The target is a secreted protein from the Lewinellaceae, annotated as cargo of the Por secretion system. Its site is made mostly of beta strands, which offer both backbone hydrogen bonds and a mix of polar and nonpolar side chains.

Target sequence: MKTCLSLLTLFLSVTLSASINPADLVVQADPTSKTLILRSISEFDADSKLQIVDRDGRVLHTAKLDSGSYLNARFQLAALPAGDYEIVLSDEMGRTVQPLTIGNTGIQADPALASRTFYPRVNLKESMLTITYLNTAQNEVAIRLADKNGKSVLNDRINSSPTLQRAYNLEQLPAGDYYVTVLVPREPAYTTSLSLK

Starting minibinder, 78 residues: MKIKEEKVKNSIIYRDENGKEILRVRIYKEGDYLVATFILKKDGEILQEIEILSKNGKKHNEKEIKEQAEELIEEVFK

Backbone model:
């Protein structure tokens, strides 16, 4: 099982020391200098974007990482104010966030504070809208459907559950374009468009 | 900020309005890999060195390299 990665293991298995990202990205934070080194152990298995952001969400560094590539990056963070930052690795499935603290003389990144979130999956088959979301933080989730003018036609609020699965029969709605928004606390809103025939 | 682009052999150099180099992109082959190196500078200091290695040369074509370089500059030098 050399390069088996892939597919289902990260989402179906309970593993205790799993990698925090798809490429087994190693974060080397030096407590005695403000140099951050990011190194992938394996090739990225999906198109990915790496960002370093401040607590206001401003992007300070970015790298686009195509599937099949290998990263070896060094960041000089000495010009940044001391404080809390995040390393964000995103792909088509979701985001991994590694907190980063910049101190007076160095930086720290505790792997135990890393978290992984996944994007909702939205599917429309005929008039049946299904939404699936792996709710790892077990937050309350809001689902909204709006017509092309932004008028709300459906609002649903789902209490915390480890796996959310909702189906909505849209047969009574007029044909046209609609927007589905899935709201999860501490995540950007996830919006996608639908065409109902 | 107004950015000036200069092409030299294996490199694309981006300069600010004062002529100072802010980003250098070097593209070269090393064995079976096409290597793209991005070196971002601010006030004469290197902020970021990124090396991306790929066996499929299509992923490092000049148009995509320029788009990535422009995005990086815009995000860092707002």
């Amino acid at each position: 099982m050399k390069t088996c990665l892939s597919l289902l293991t990260l989402f179906l298995s309970v593993t205790l020391s799993a990698s925090i990202n798809p490429a087994d990205l190693v974060v080397q934070a030096d407590p005695t200098s403000k140099t951050l080194i990011l190194r992938s152990i394996s090739e990225f298995d999906a198109d990915s974007k790496l960002q370093i952001v401040d607590r206001d969400g401003r992007v300070l560094h970015t790298a686009k990482l195509d599937s099949g590539s290998y990263l070896n990056a060094r960041f000089q963070l000495a010009a940044l104010p001391a404080g809390d930052y995040e390393i964000v690795l995103s792909d088509e499935m979701g985001r991994t966030v590694q907190p980063l603290t910049i101190g007076n003389t160095g930086i720290q990144a505790d792997p135990a504070l890393a978290s992984r979130t996944f994007y909702p999956r939205v599917n429309l088959k005929e008039s049946m809208l299904t939404i699936t979301y792996l709710n790892t933080a077990q937050n309350e989730v809001a689902i909204r459907l709006a017509d092309k003018n932004g008028k709300s036609v459906l609002n649903d609020r789902i209490n915390s559950s480890p796996t959310l699965q909702r189906a909505y029969n849209l047969e009574q709605l007029p044909a046209g374009d609609y927007y589905v928004t899935v709201l999860v606390p501490r995540e950007p809103a996830y919006t996608t468009s639908l065409s109902l025939k | 900020m107004k950015i000036k682009e200069e092409k030299v052999k294996n490199s694309i150099i981006y300069r600010d309005e004062n002529g100072k180099e802010i980003l250098r992109v070097r593209i070269y082959k090393e064995g079976d890999y096409l290597v793209a190196t991005f070196i971002l500078k601010k006030d004469g200091e290197i902020l970021q060195e990124i090396e991306i290695l790929s066996k499929n040369g299509k992923k490092h074509n000049e148009k995509e390299i320029k788009e990535q370089a422009e995005e990086l500059i815009e995000e860092v030098f707002k």

Every structure and binding outcome here is a computed prediction, not a measurement.

At the start, the binder's fifth strand, including Leu47 to Leu53, runs antiparallel to the target's Tyr70 to Gln76. A binder helix lies over the neighboring target stretch, Val59 to Lys64. Each trial changes the binder and is compared with the reference, the best design so far.

Trial 1 combines Ile50Arg and Glu75Asp. Ile50 packs against the target's Ala63 and Ala73, while Glu75, in the helix, rests on target Val59 and Thr62. The predicted takeaway is that binding deteriorates. No reliable pose emerges. A long, charged arginine probably suits the alanine patch poorly, though shortening residue 75 may also matter.

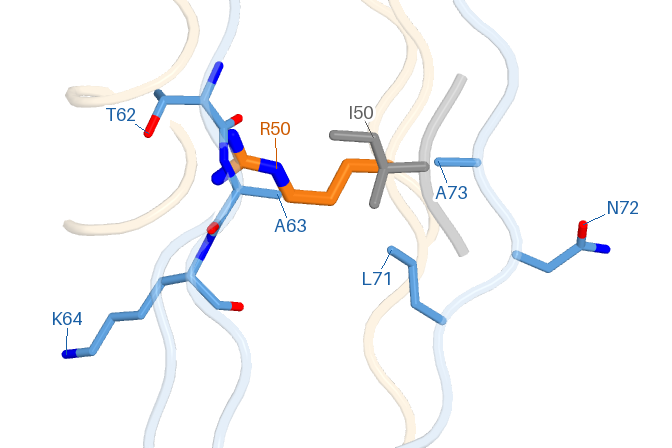
Ile50Arg overlaid on the reference pose near target Ala63 and Ala73, with the old side chain gray, the new one orange and target residues blue. Dashes in these pictures mark polar contacts in a single prediction; the description keeps to bonds found in a majority of the models.

Trial 2 pairs Ile50Asp, at the same alanine patch, with Gln68Tyr, replacing a helix residue that leans on target Lys64. Predicted binding is worse than that of the reference. The binder's placement is again uncertain. Both charges tried at position 50 suggest a cost for burying charge there, but neither comes alone.

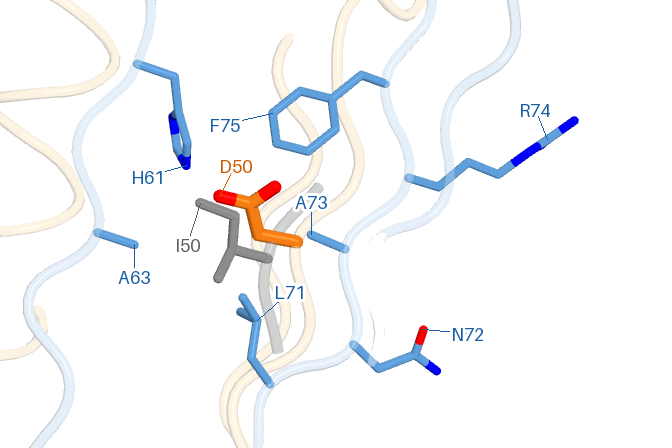
Ile50Asp with target Ala63, Ala73 and Phe75.

Trial 3 makes Glu49Tyr and Ile52Ala. Glu49 has a backbone hydrogen bond and a salt bridge to target Arg74, and Ile52 touches target Leu65. Versus the reference, the variant is expected to bind worse. It has no dependable pose. Tyrosine removes a charge and alanine removes nonpolar bulk, and either loss could be responsible.

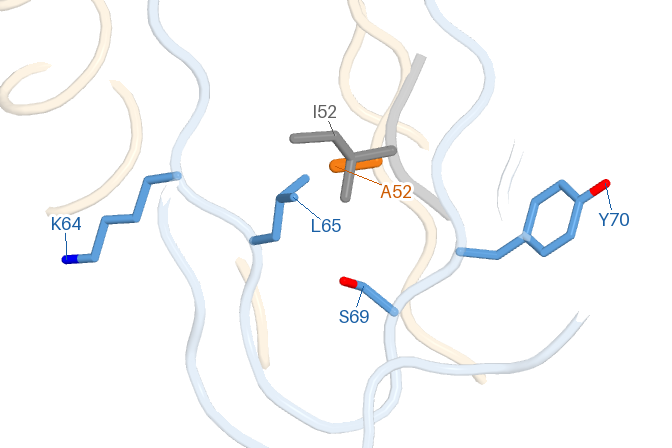
Ile52Ala overlaid on the reference pose near target Leu65 and Tyr70.

Trial 4 is Glu51Pro, at a residue whose backbone bonds to target Asn72. Per the model, this probably lowers affinity. No convincing complex forms. Proline lacks an amide hydrogen and restricts the backbone, so it likely interrupts the strand pairing.

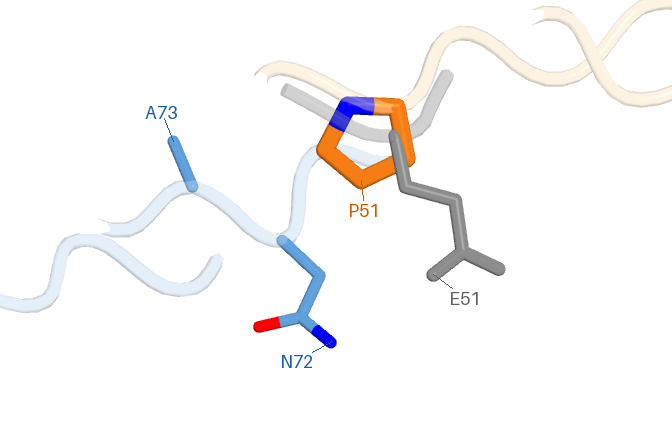
Glu51Pro overlaid on the reference pose beside target Asn72 and Ala73.

Trial 5 brings Glu51Ala and Leu53Arg, at residues that pair through their backbones with target Asn72 and Tyr70, respectively. The takeaway is that predicted binding holds roughly steady, so the reference stays. Both backbone bonds survive, and binder Leu47 gains contact with target His61. These positions seem to contribute mainly through the main chain, which also fits the proline result.

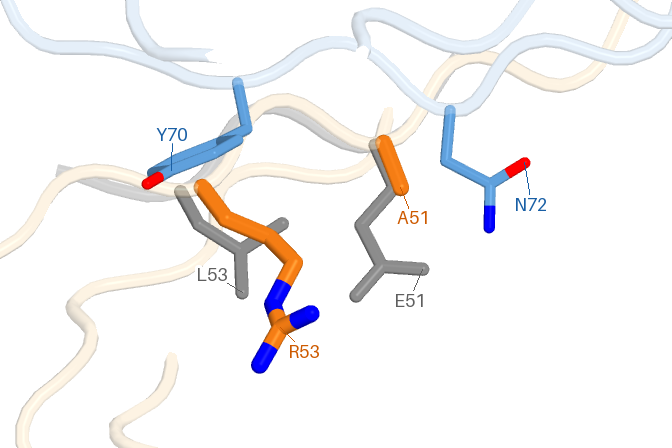
Glu51Ala and Leu53Arg with target Tyr70 and Asn72.

Trial 6 is Glu49Asp, shortening the acid that faces target Arg74. Modelled binding is better than that of the reference, and this variant takes its place. Aspartate keeps both the backbone bond and the salt bridge, so the contacts do not explain the gain.

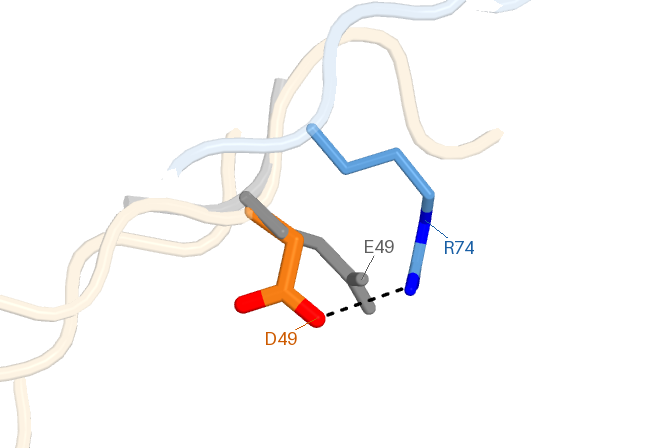
Glu49Asp with target Arg74.

Trial 7 combines Gln48Asn and Ser54Arg. Gln48 hydrogen bonds to target His61 and lies against target Phe75, while Ser54 just grazes target Ser69. Versus the reference, the pair is predicted to bind far worse. The model finds no trustworthy pose. The shorter amide might lose its reach, or arginine might crowd the end of the strand, and this trial cannot separate the two.

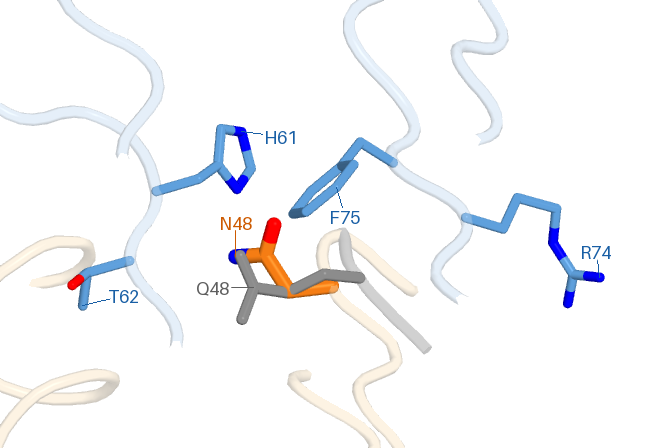
Gln48Asn overlaid on the reference pose near target His61 and Phe75.

Trial 8 pairs Gln48Asn with Leu72Gln, replacing a helix leucine that sits on target Thr62. Per the model, this probably boosts affinity, and both changes enter the reference. Asn48 keeps the hydrogen bond to target His61 and packs against both that histidine and Phe75. Gln72 stays on target Thr62, whose polar character may suit an amide. Binder Lys78 gains a hydrogen bond to the backbone of target Val59, though it also approaches the like-charged target Arg58. Neither change earns sole credit, but Asn48 can evidently be accommodated, which makes Ser54Arg the likelier problem in trial 7.

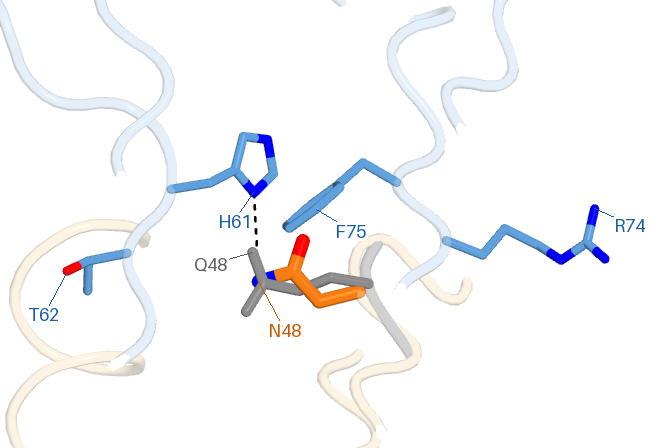
Gln48Asn with target His61, Thr62, Arg74 and Phe75.

Trial 9 is Ile52Pro, at the strand residue touching target Leu65. The predicted takeaway is that binding deteriorates sharply. No pose is well supported. Proline probably distorts the strand between two backbone-bonded neighbors, while also giving up isoleucine's nonpolar reach.

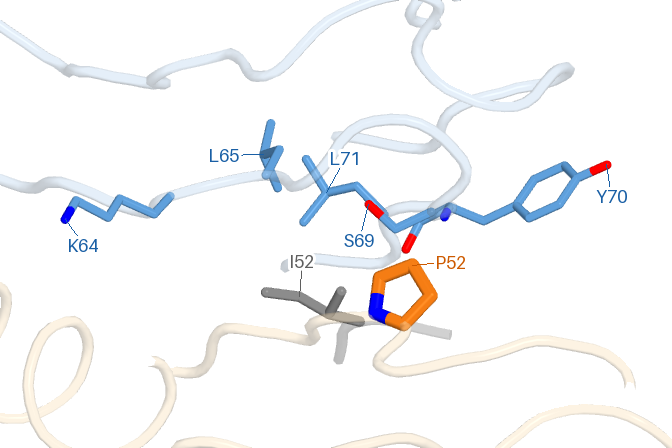
Ile52Pro overlaid on the reference pose near target Leu65, Tyr70 and Leu71.

Trial 10 makes Leu53Tyr and Lys55Trp. Leu53 now both pairs with and packs against target Tyr70, whereas Lys55, in the following loop, has no lasting target contact. Predicted binding is far worse than that of the reference. The binder cannot be placed with confidence. Either aromatic ring might be hard to accommodate, although the earlier tolerance of Arg53 shows that leucine itself is not essential.

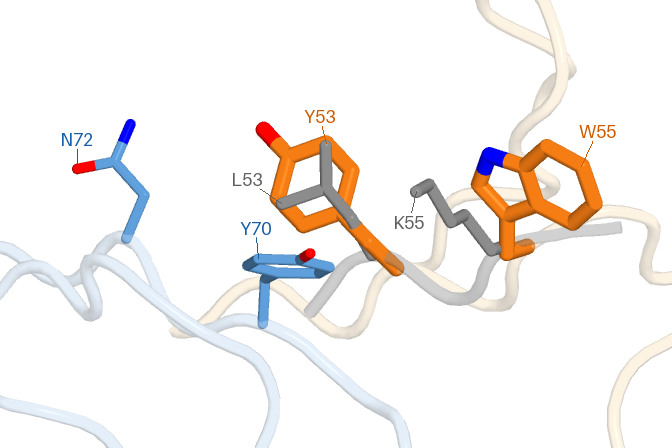
Leu53Tyr and Lys55Trp overlaid on the reference pose near target Tyr70 and Asn72.

Trial 11 is Asp49Asn. In the current reference, Asp49 holds target Arg74 by its backbone bond, without a steady salt bridge. Versus the reference, the variant is expected to bind far worse. It yields no reliable pose. Asparagine is nearly the same size but neutral, so attraction to the arginine probably matters even without a fixed ion pair. The tyrosine in trial 3 also lacks that charge.

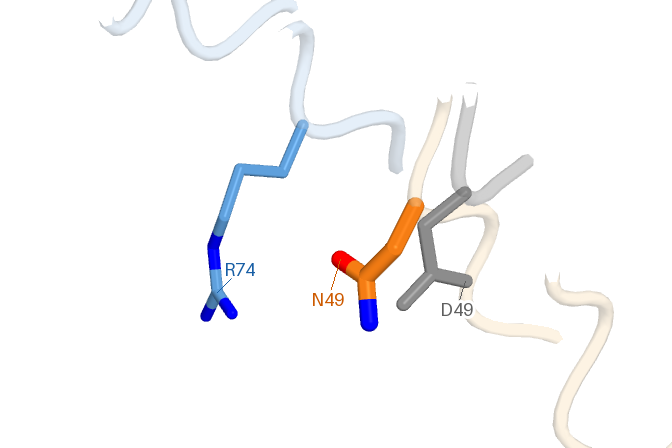
Asp49Asn with target Arg74.

Trial 12 is Lys55Ile, in the loop position with no persistent target partner. Per the model, this probably lowers affinity greatly. The pose becomes uncertain, and no lost contact explains why. Lysine may support the loop's shape or offer longer-range attraction to the target's Asp47 and Asp66. Its removal could therefore also account for trial 10.

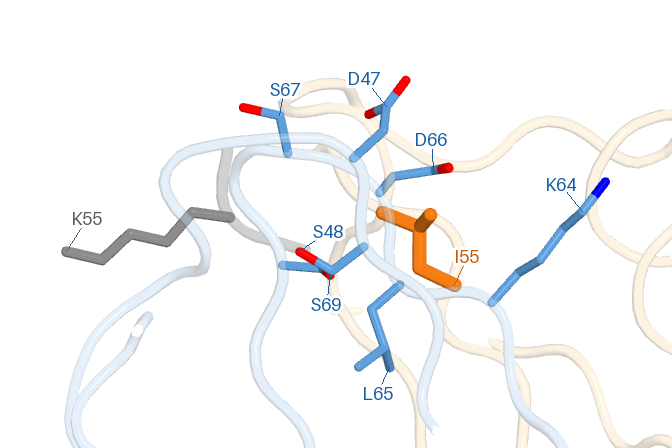
Lys55Ile overlaid on the reference pose near target Asp47, Asp66 and Ser67.

Trial 13 combines Asp49Glu, restoring the original acid opposite target Arg74, with Gly57Pro, at a loop residue without steady target contact. The takeaway is that predicted binding improves, and both changes are carried forward. Glu49 keeps the backbone bond, and Pro57 still has no regular partner. Binder Lys59 now forms a salt bridge with target Asp47 and lies against target Asp66, while binder Ser54 settles onto target Ser69. A like-charge approach between binder Glu64 and target Asp66 disappears. So do binder Lys58's bond to the backbone of target Ser67 and binder Glu75's contact with target Val59. Proline may stiffen the loop in a useful shape, though its effect is not isolated.

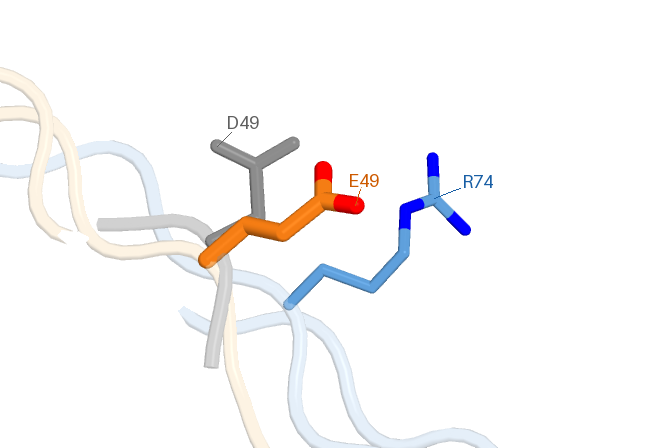
Asp49Glu with target Arg74.

Trial 14 pairs Ile52Leu with Glu71Lys. Ile52 contacts target Leu65, and Glu71, in the helix, forms a salt bridge with target Lys49. Modelled binding is worse than that of the reference. Leu52 shifts to target Leu71, and Lys71 rests on target Thr62 without the salt bridge. Binder Glu49 regains its salt bridge to target Arg74, but binder Asn48 loses target His61 and binder Ile50 loses target Ala63. Putting a positive charge near the target's lysine is a plausible cause.

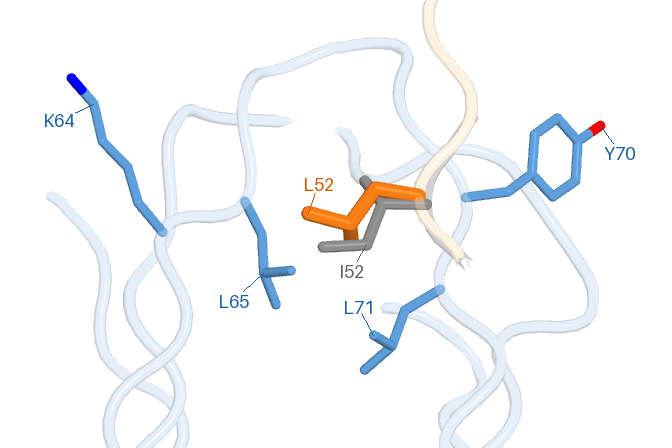
Ile52Leu near target Leu65 and Leu71, with the old binder overlaid on the new pose.

Trial 15 combines Ile52Leu, again at the target Leu65 contact, with Leu53Met, at the residue paired with and packed against target Tyr70. Versus the reference, it is predicted to bind about equally well, and neither change is kept. Leu52 again moves to target Leu71, while Met53 preserves both interactions with the tyrosine. Since Leu52 is tolerated here, the charge reversal at position 71 is the likelier liability in trial 14.

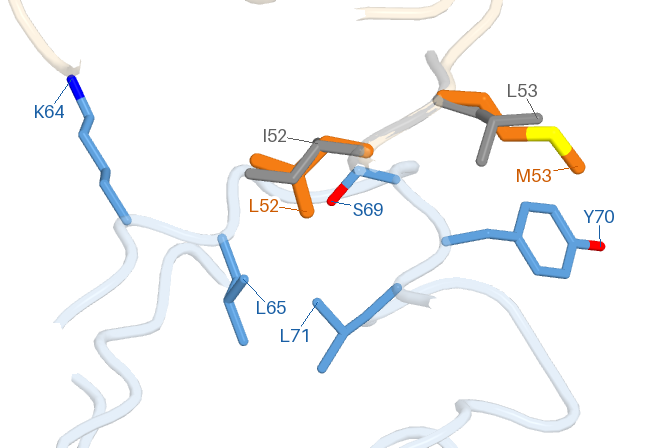
Leu53Met and Ile52Leu with target Leu65, Tyr70 and Leu71.

The best design overall comes from trial 13. It differs from the start by Gln48Asn, Gly57Pro and Leu72Gln, has a confidently modelled interface, and is predicted to bind far better.

Final sequence: MKIKEEKVKNSIIYRDENGKEILRVRIYKEGDYLVATFILKKDGEILNEIEILSKNPKKHNEKEIKEQAEEQIEEVFK

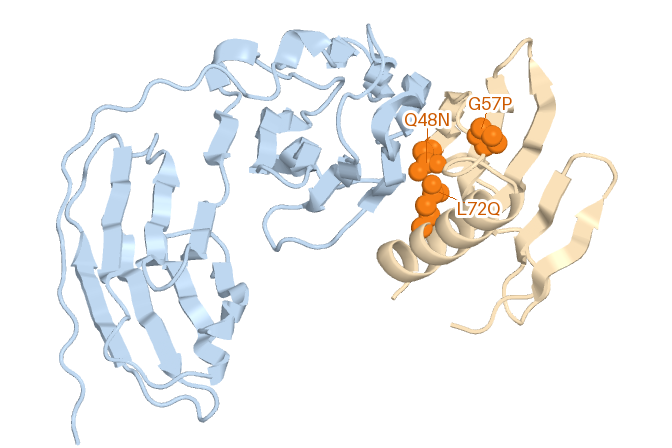
The final complex, with the target pale blue, the binder pale orange and the side chains that differ from the start as orange spheres.

The predictions favor an unbroken binder strand whose positions 47, 49, 51 and 53 pair with the backbones of target Gln76, Arg74, Asn72 and Tyr70. Along it, they favor an amide at 48 for target His61, either acid at 49, and isoleucine at 50 over target Ala63, Ala73 and Phe75. Position 52 takes isoleucine or leucine, while 51 and 53 allow more variety.

Beyond the strand, the favored binder has lysines at 55 and 59 and proline at 57. Its helix offers Glu71 and Glu75 to target Lys49, Glu64 to target Lys64, and Gln68 and Gln72 to the backbones of target Lys64 and Thr62.

The predictions argue most directly against proline at binder positions 51 or 52, a neutral residue at 49, and isoleucine at 55. With less certainty, since those changes come in pairs, they also disfavor charge at 50, alanine at 52, arginine at 54 and lysine at 71.